Mutating a minibinder against a Ni,Fe-hydrogenase maturation factor

The target is a Ni,Fe-hydrogenase maturation factor from Thermoproteaceae.

Target sequence: MRVLVGYIGYLFKGDCAVGLRAGELLRGRGVEAVELSGDVFTMVDELMKLKPEKLILVGAAQRGRRPGAVEVYKFTPRSFGSPLEINDALRPSLEGRISLEDLLIGLSVLGRPTDEIYVVECEPPRPDPVVGLSPEGEKCAEELAKRAEELYVQA

Starting binder sequence: PPTFIIVIKDKDEDGNDVIITITLTINIEDEGDGYIYRIHLLIVVRDKDGNLVEVIIIWITYDEKKRVAYIWIIIWTEKDGEPTVEHIVIN

In silico complex, binder last:
């Protein structure tokens, strides 16, 4: 069974880069992990070409939770109320600044490489426009890598 | 990014008045070793009362360095109710 970790992060927005750090940790542990970058359309296309049977997505997501909170769940496609709502949700891709939230929207709308998609995300403690992880961000990245690795070996 | 808007008054296939709004947005990103072109085309068809009749979303990403284009087409019509999605890759 092919299991793939896809990690995403933005280097210039502080702890929003935790996914990049987690990806480095996972690759150092022998996990098949790839960086997802660019716009949502490009990311979904790449995932469709890779054709994983199980996909584990790792990164920061700003959802108003406790700073540093880590959540692991199985992805379920979101429904949208209208085609204009779909268009508005996809617009961030015009700027090439893509969060994990944006990718999940794309997977809901554009299609999925598998039904076995899991998300390992954290609330970024400090999403300020700086380079580098805070100490709290480093802890998040370690927990993200740990939880993603646990899912990766369960196959 | 530059946005261009065209509004057309037309008839649908049954002869009813419709308003078609076409919005084109182009973004060009410099990746250092090539450009990424992102083209977003939104076509919205409304009846005379302002109700949505049809929406077409076309998204094109062209990666100059890789010489690959990714085209996504999302089509929604009031008659069908659910959007359809097409995906085309051009090398």
């Amino acid at each position: 069974m092919r299991v793939l970790v896809g990690y995403i992060g933005y280097l210039f927005k502080g702890d929003c880069a935790v996914g990049l750090r987690a990806g480095e940790l996972l690759r150092g542990r022998g996990v098949e992990a790839v960086e997802l970058s660019g716009d949502v359309f490009t990311m979904v296309d790449e995932l469709m070409k890779l054709k994983p049977e199980k996909l584990i997505l790792v990164g920061a997501a700003q959802r108003g939770r406790r700073p540093g909170a880590v959540e692991v769940y199985k992805f379920t496609p979101r429904s949208f109320g209208s085609p204009l709502e779909i268009n508005d949700a996809l617009r961030p891709s015009l700027e090439g600044r893509i969060s994990l939230e944006d990718l999940l929207i794309g997977l809901s709308v554009l299609g999925r490489p598998t039904d076995e998609i899991y998300v390992v995300e954290c609330e970024p403690p400090r999403p300020d426009p700086v380079v580098g992880l805070s100490p709290e961000g480093e802890k998040c990245a370690e927990e993200l890598a740990k939880r993603a690795e646990e899912l990766y070996v369960q196959a | 990014p530059p946005t261009f808007i065209i509004v057309i008054k037309d008839k649908d296939e049954d002869g009813n008045d419709v308003i078609i709004t076409i919005t084109l947005t182009i973004n060009i990103e410099d990746e250092g070793d090539g450009y990424i072109y992102r083209i977003h085309l939104l076509i919205v068809v409304r009846d005379k009362d302002g109700n949505l009749v049809e929406v077409i979303i076309i998204w094109i990403t062209y990666d100059e360095k890789k010489r690959v284009a990714y085209i996504w087409i999302i089509i929604w019509t009031e008659k069908d109710g659910e959007p359809t999605v097409e995906h085309i890759v051009i090398n």

All structures and binding changes here are computed predictions, and none has been confirmed by measurement.

Q: Is E29D with L52A a favourable change to the starting design, our first baseline?

A: No, it is predicted to be very unfavourable. The binder's loop residue Leu52 rests against target Pro83 and Leu84, which alanine no longer reaches, while binder Asp29 only grazes target Glu95 and Gly96. The lost hydrophobic contact is the likelier cause.

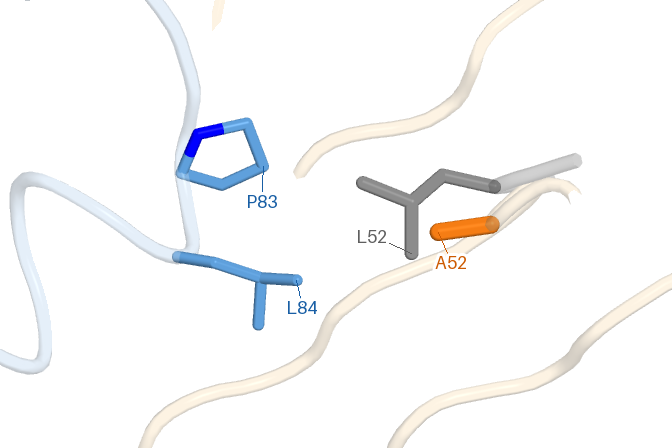
L52A beside target Pro83 and Leu84, with the old side chain gray, the new one orange and target residues blue. Only one of the repeated predictions is pictured each time, with dashes for its possible hydrogen bonds; the description keeps to bonds found in a majority of the models.

Q: Is the E29D, V89L mutant worth pursuing?

A: Not for binding, which is predicted to stay about level. Binder Asp29 brushes target Glu95, and Leu89, like the valine it replaces, only skims target Lys49. The baseline stays. E29D seems tolerated here, which points to L52A in the previous loss.

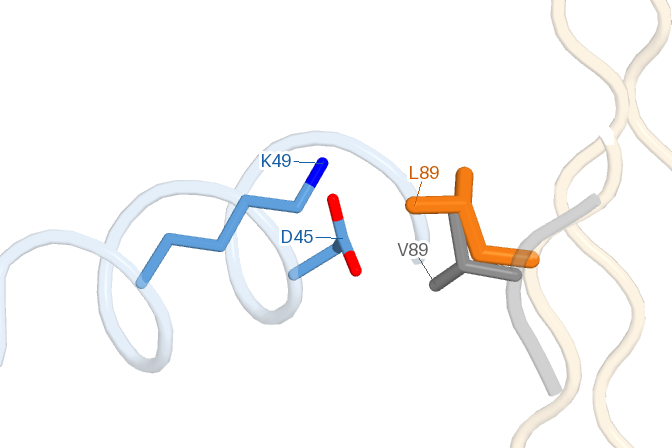
V89L with target Asp45 and Lys49.

Q: Does V55L with P83V damage the interface?

A: Yes, predicted binding suffers badly. Binder Leu55 keeps valine's contacts with target Pro83 and Leu84, while the binder's own position 83 loses a faint touch on target Ile86. Contacts rearrange elsewhere, and binder His87 loses its hydrogen bond to target Asp45. Neither mutation can be singled out, and both are dropped.

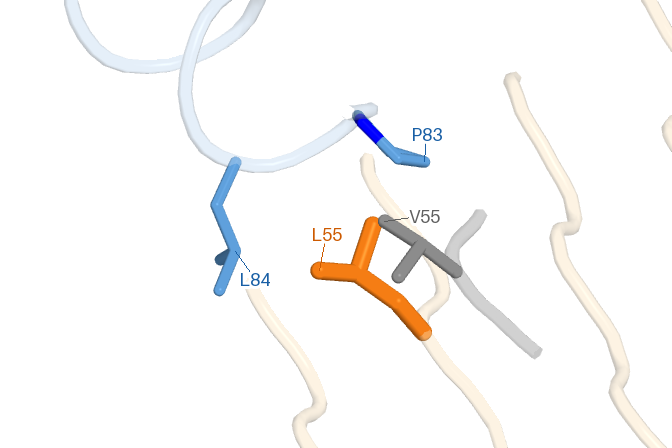
V55L with target Pro83 and Leu84.

Q: Assume L52F and W76K are introduced. Is binding predicted to drop?

A: Yes, steeply, and the mutant cannot be placed reliably on the target. In the baseline, binder Leu52 and Trp76 both lie against target Pro83. A bulkier ring and a charged lysine may suit this nonpolar patch poorly, but there are no dependable new contacts to check.

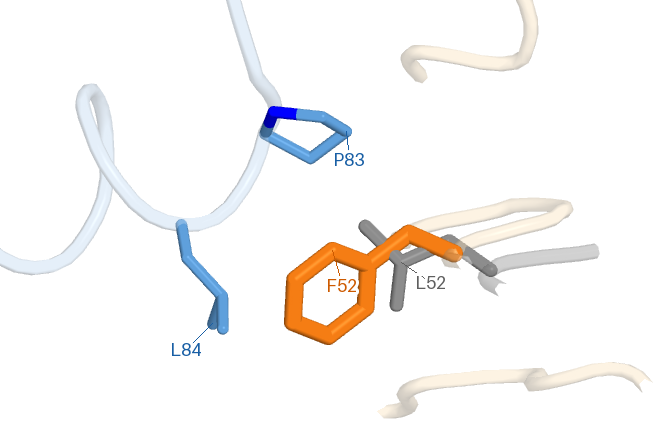
L52F with target Pro83 and Leu84.

Q: How does W59F rate as a modification?

A: Beneficial, by prediction, and it becomes the baseline. On the binder's fourth strand, Trp59 meets target Phe41, Ser93 and Leu94. Phe59 keeps Phe41 and Leu94 and trades Ser93 for Leu90. The smaller, wholly nonpolar ring probably fits better among these hydrophobic helix residues.

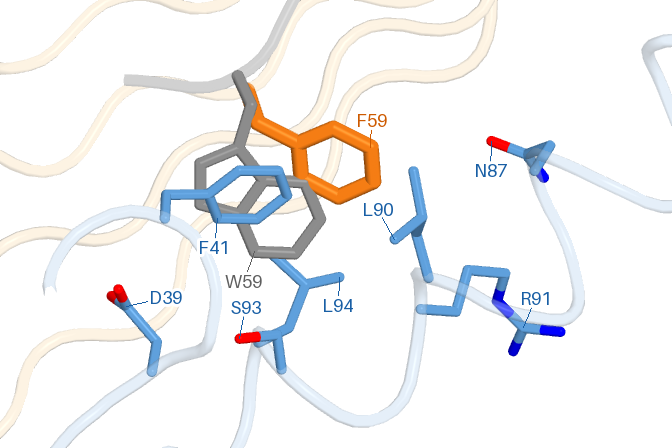
W59F amid target residues including Phe41, Leu90, Ser93 and Leu94.

Q: Is P83W with H87Y a favourable change?

A: No, predicted binding is far weaker. Binder His87, on the sixth strand, hydrogen-bonds to target Asp45, whereas Tyr87 bonds to the backbone of target Val109. Binder Trp83 reaches target Pro83, but binder Tyr70 and Trp72 let go of target Asp45 and Val44 respectively. The new contacts apparently fail to repay the losses around Asp45.

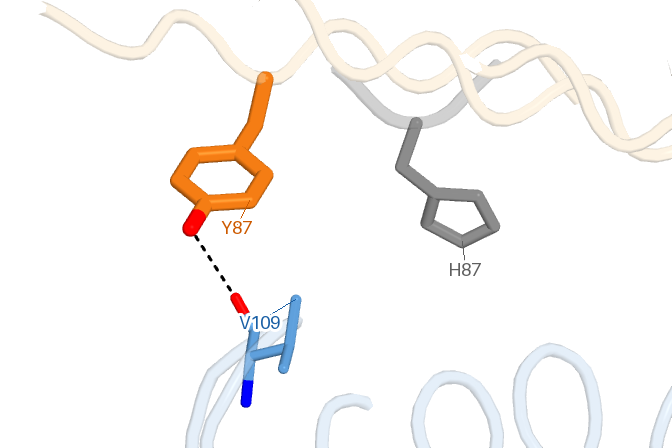
H87Y near target Val109, with the old binder overlaid on the new pose.

Q: Is the R38E, I74R mutant worth pursuing?

A: No, it is predicted to bind much worse, with no trustworthy binding position. Binder Arg38 forms a salt bridge with target Asp39, which glutamate would probably repel. Binder Ile74 lies at the fringe of target Ile86, Leu90, Val109 and Leu110, an awkward setting for arginine's charge. Either mutation could be responsible.

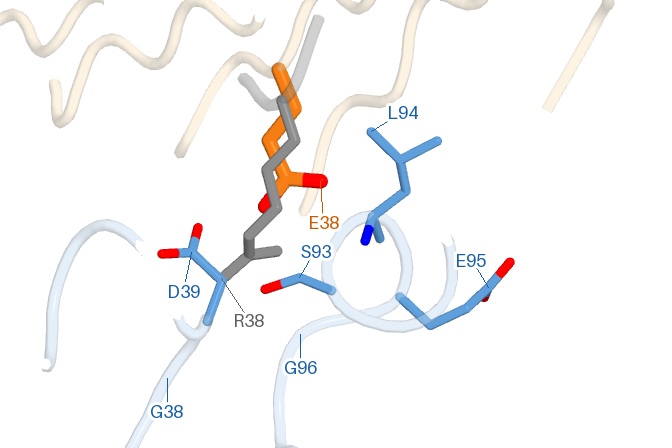
R38E near target Asp39, Leu94 and Glu95, with the mutant overlaid on the earlier design's pose.

Q: Does P1M with V68K damage the interface?

A: No, predicted binding benefits, and both mutations join the baseline. Binder Pro1 only brushes target Glu95, while the longer Met1 settles against target Leu94. Binder Lys68 sits near the like charge of target Lys49, where valine made no lasting contact, and binder Thr61 and Tyr70 now reach target Thr42. Methionine's hydrophobic contact is a plausible contributor, though it is not tested alone.

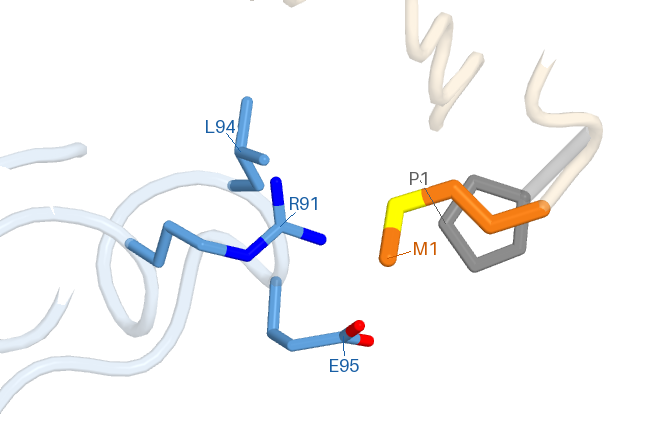
P1M with target Arg91, Leu94 and Glu95.

Q: Suppose R38W and V85W are introduced. Is binding predicted to drop?

A: Yes, sharply. Binder Trp38 spreads over target Asp39, Phe41, Ser93 and Leu94 but cannot form arginine's salt bridge. Binder position 85 leaves target Leu110 for Pro83 and Ile86. The whole binder shifts, and its Thr61 loses a hydrogen bond to target Asp39. The large rings may be forcing a poorer fit.

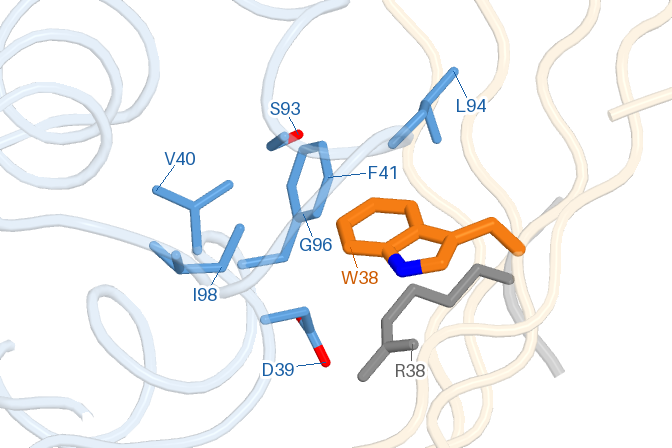
R38W among target residues including Asp39, Phe41, Ser93 and Leu94.

Q: How would you rate F59Y with Y70R?

A: Very harmful, according to the prediction. Binder Tyr59 keeps target Phe41, Leu90 and Leu94 but loses Arg91. Binder Arg70 gains salt bridges to target Asp45 and Glu46, though it also nears target Lys49, and binder Thr61 loses its bond to target Asp39. A hydroxyl in hydrophobic surroundings, or charge repulsion, may outweigh the new bridges.

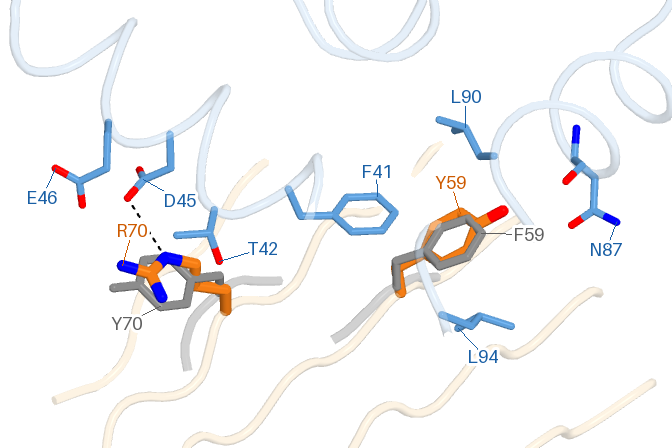
F59Y and Y70R with target residues including Phe41, Asp45, Glu46, Leu90 and Leu94.

Q: Could you say whether V89K is favourable for binding?

A: No, it is predicted to be unfavourable. Binder Val89 only skims target Asp45 and Lys49, whereas lysine presses against Lys49. Binder Thr61 and Tyr70 also lose contact with target Thr42. Since uncharged leucine seemed tolerated here, repulsion is a reasonable explanation.

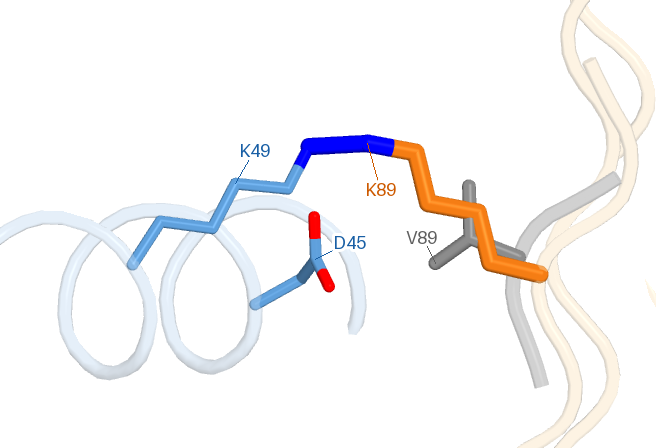
V89K with target Asp45 and Lys49.

Q: Is the Y70I, N91Q mutant worth pursuing?

A: Yes, it is predicted to bind better and becomes the baseline. On the binder's fifth strand, Ile70 keeps tyrosine's contacts with target Thr42 and Asp45, and binder Lys68 now forms a salt bridge with Asp45. Binder position 91 makes no lasting contact before or after, so the compact isoleucine is the likelier contributor.

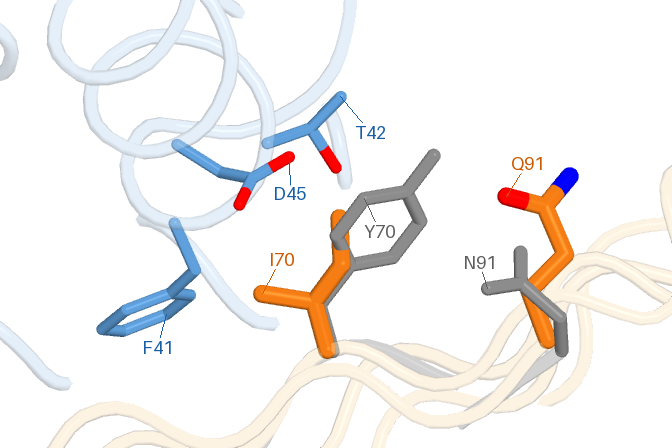
Y70I and N91Q, with target Phe41, Thr42 and Asp45.

Q: Does K68V with I70Y damage the interface?

A: Yes, predicted binding suffers. Restoring these starting residues removes binder Lys68's salt bridge to target Asp45. Binder Tyr70 still meets target Thr42 and Asp45, but binder Trp72 loses a hydrogen bond to the backbone of target Phe41. Gln91 remains in this binder, so it is apparently not enough to sustain the previous gain.

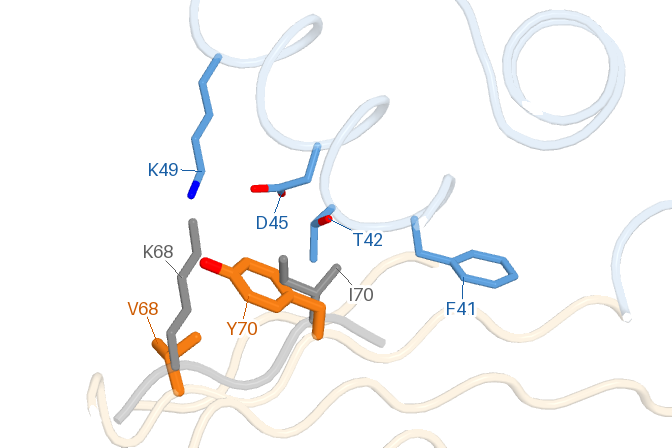
I70Y and K68V with target Phe41, Thr42, Asp45 and Lys49.

Q: If L42V and V89I are introduced, is binding predicted to drop?

A: Yes, it is. Binder Leu42 rests against target Asn87, which the shorter valine scarcely reaches, while binder Ile89 stays as peripheral as Val89. Binder Thr25 and Val55 also lose target Leu94 and Leu84 respectively. Shortening position 42 is the more likely cause.

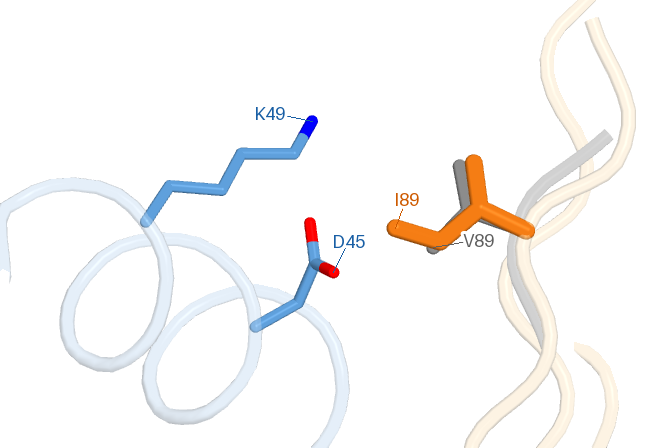
V89I with target Asp45 and Lys49.

Q: How does V85M with H87V rate?

A: Harmful, by prediction. Binder position 85 moves from target Leu110 to Ile86. Binder Val87 takes over Leu110 but cannot make histidine's hydrogen bond to target Asp45. That bond also vanishes in the mutant carrying H87Y, which suggests it matters, although both mutants carry a second mutation.

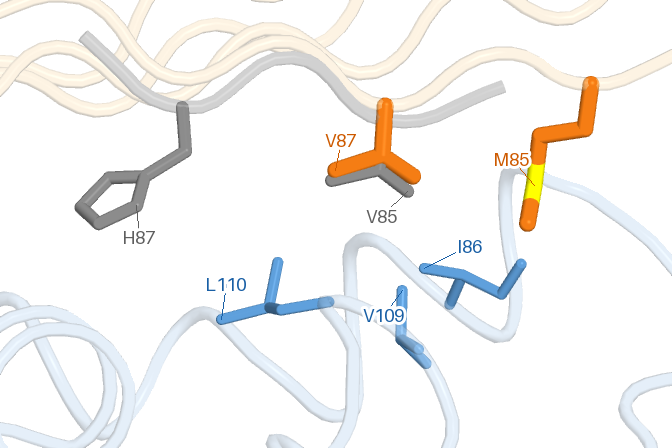
V85M and H87V near target Ile86, Val109 and Leu110, with the old binder overlaid on the new pose.

Q: Is K68A a favourable change for binding?

A: It is predicted to be roughly neutral, so the baseline keeps Lys68. Alanine gives up the salt bridge to target Asp45 but also escapes the like charge of target Lys49, and the effects may cancel. This suggests that I70Y accounts for more of the earlier reversal's loss than K68V does.

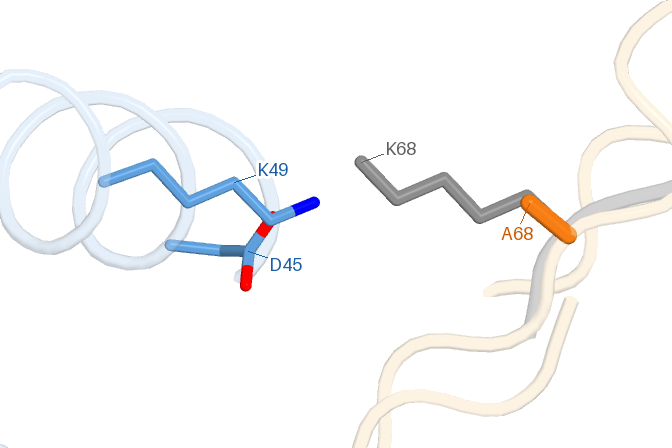
K68A with target Asp45 and Lys49.

The best design overall carries P1M, W59F, V68K, Y70I and N91Q. It is predicted to bind far better than the start, and its interface is modelled with confidence.

Final binder sequence: MPTFIIVIKDKDEDGNDVIITITLTINIEDEGDGYIYRIHLLIVVRDKDGNLVEVIIIFITYDEKKRKAIIWIIIWTEKDGEPTVEHIVIQ

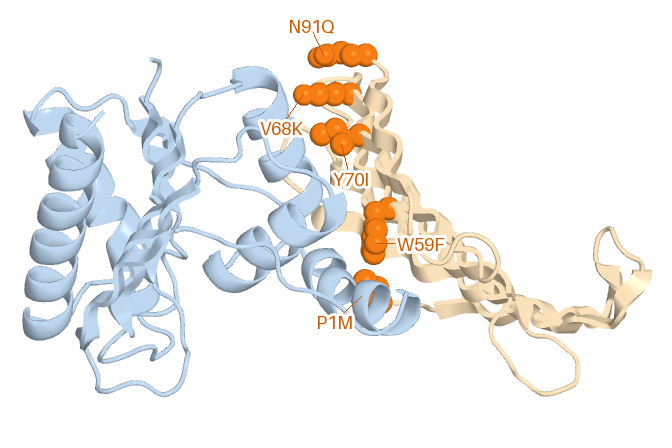
The final complex, with the target pale blue, the binder pale orange and side chains that differ from the start as orange spheres.

For this target, the predictions favour well-fitted nonpolar side chains on the binder's strands and nearby loops. The clearest case is binder Phe59 against target Phe41, Leu90 and Leu94. The favoured design also puts Met1 on target Leu94, a compact Ile70 on target Thr42 and Asp45, and Leu42 on target Asn87. Binder Leu52, Val55 and Trp76 cover the patch around target Pro83, while binder Trp72 and Val85 meet target Leu110.

The predictions also favour keeping polar partners for the target's aspartates: binder Arg38 and Thr61 for Asp39, and binder His87 for Asp45. The salt bridge from binder Lys68 appears dispensable. They weigh against lysine at binder position 89, beside target Lys49. With less certainty, because those mutations come in pairs, they also weigh against shortening binder Leu42 or Leu52, replacing Arg38 or His87, and adding bulk or charge to the binder's hydrophobic contacts.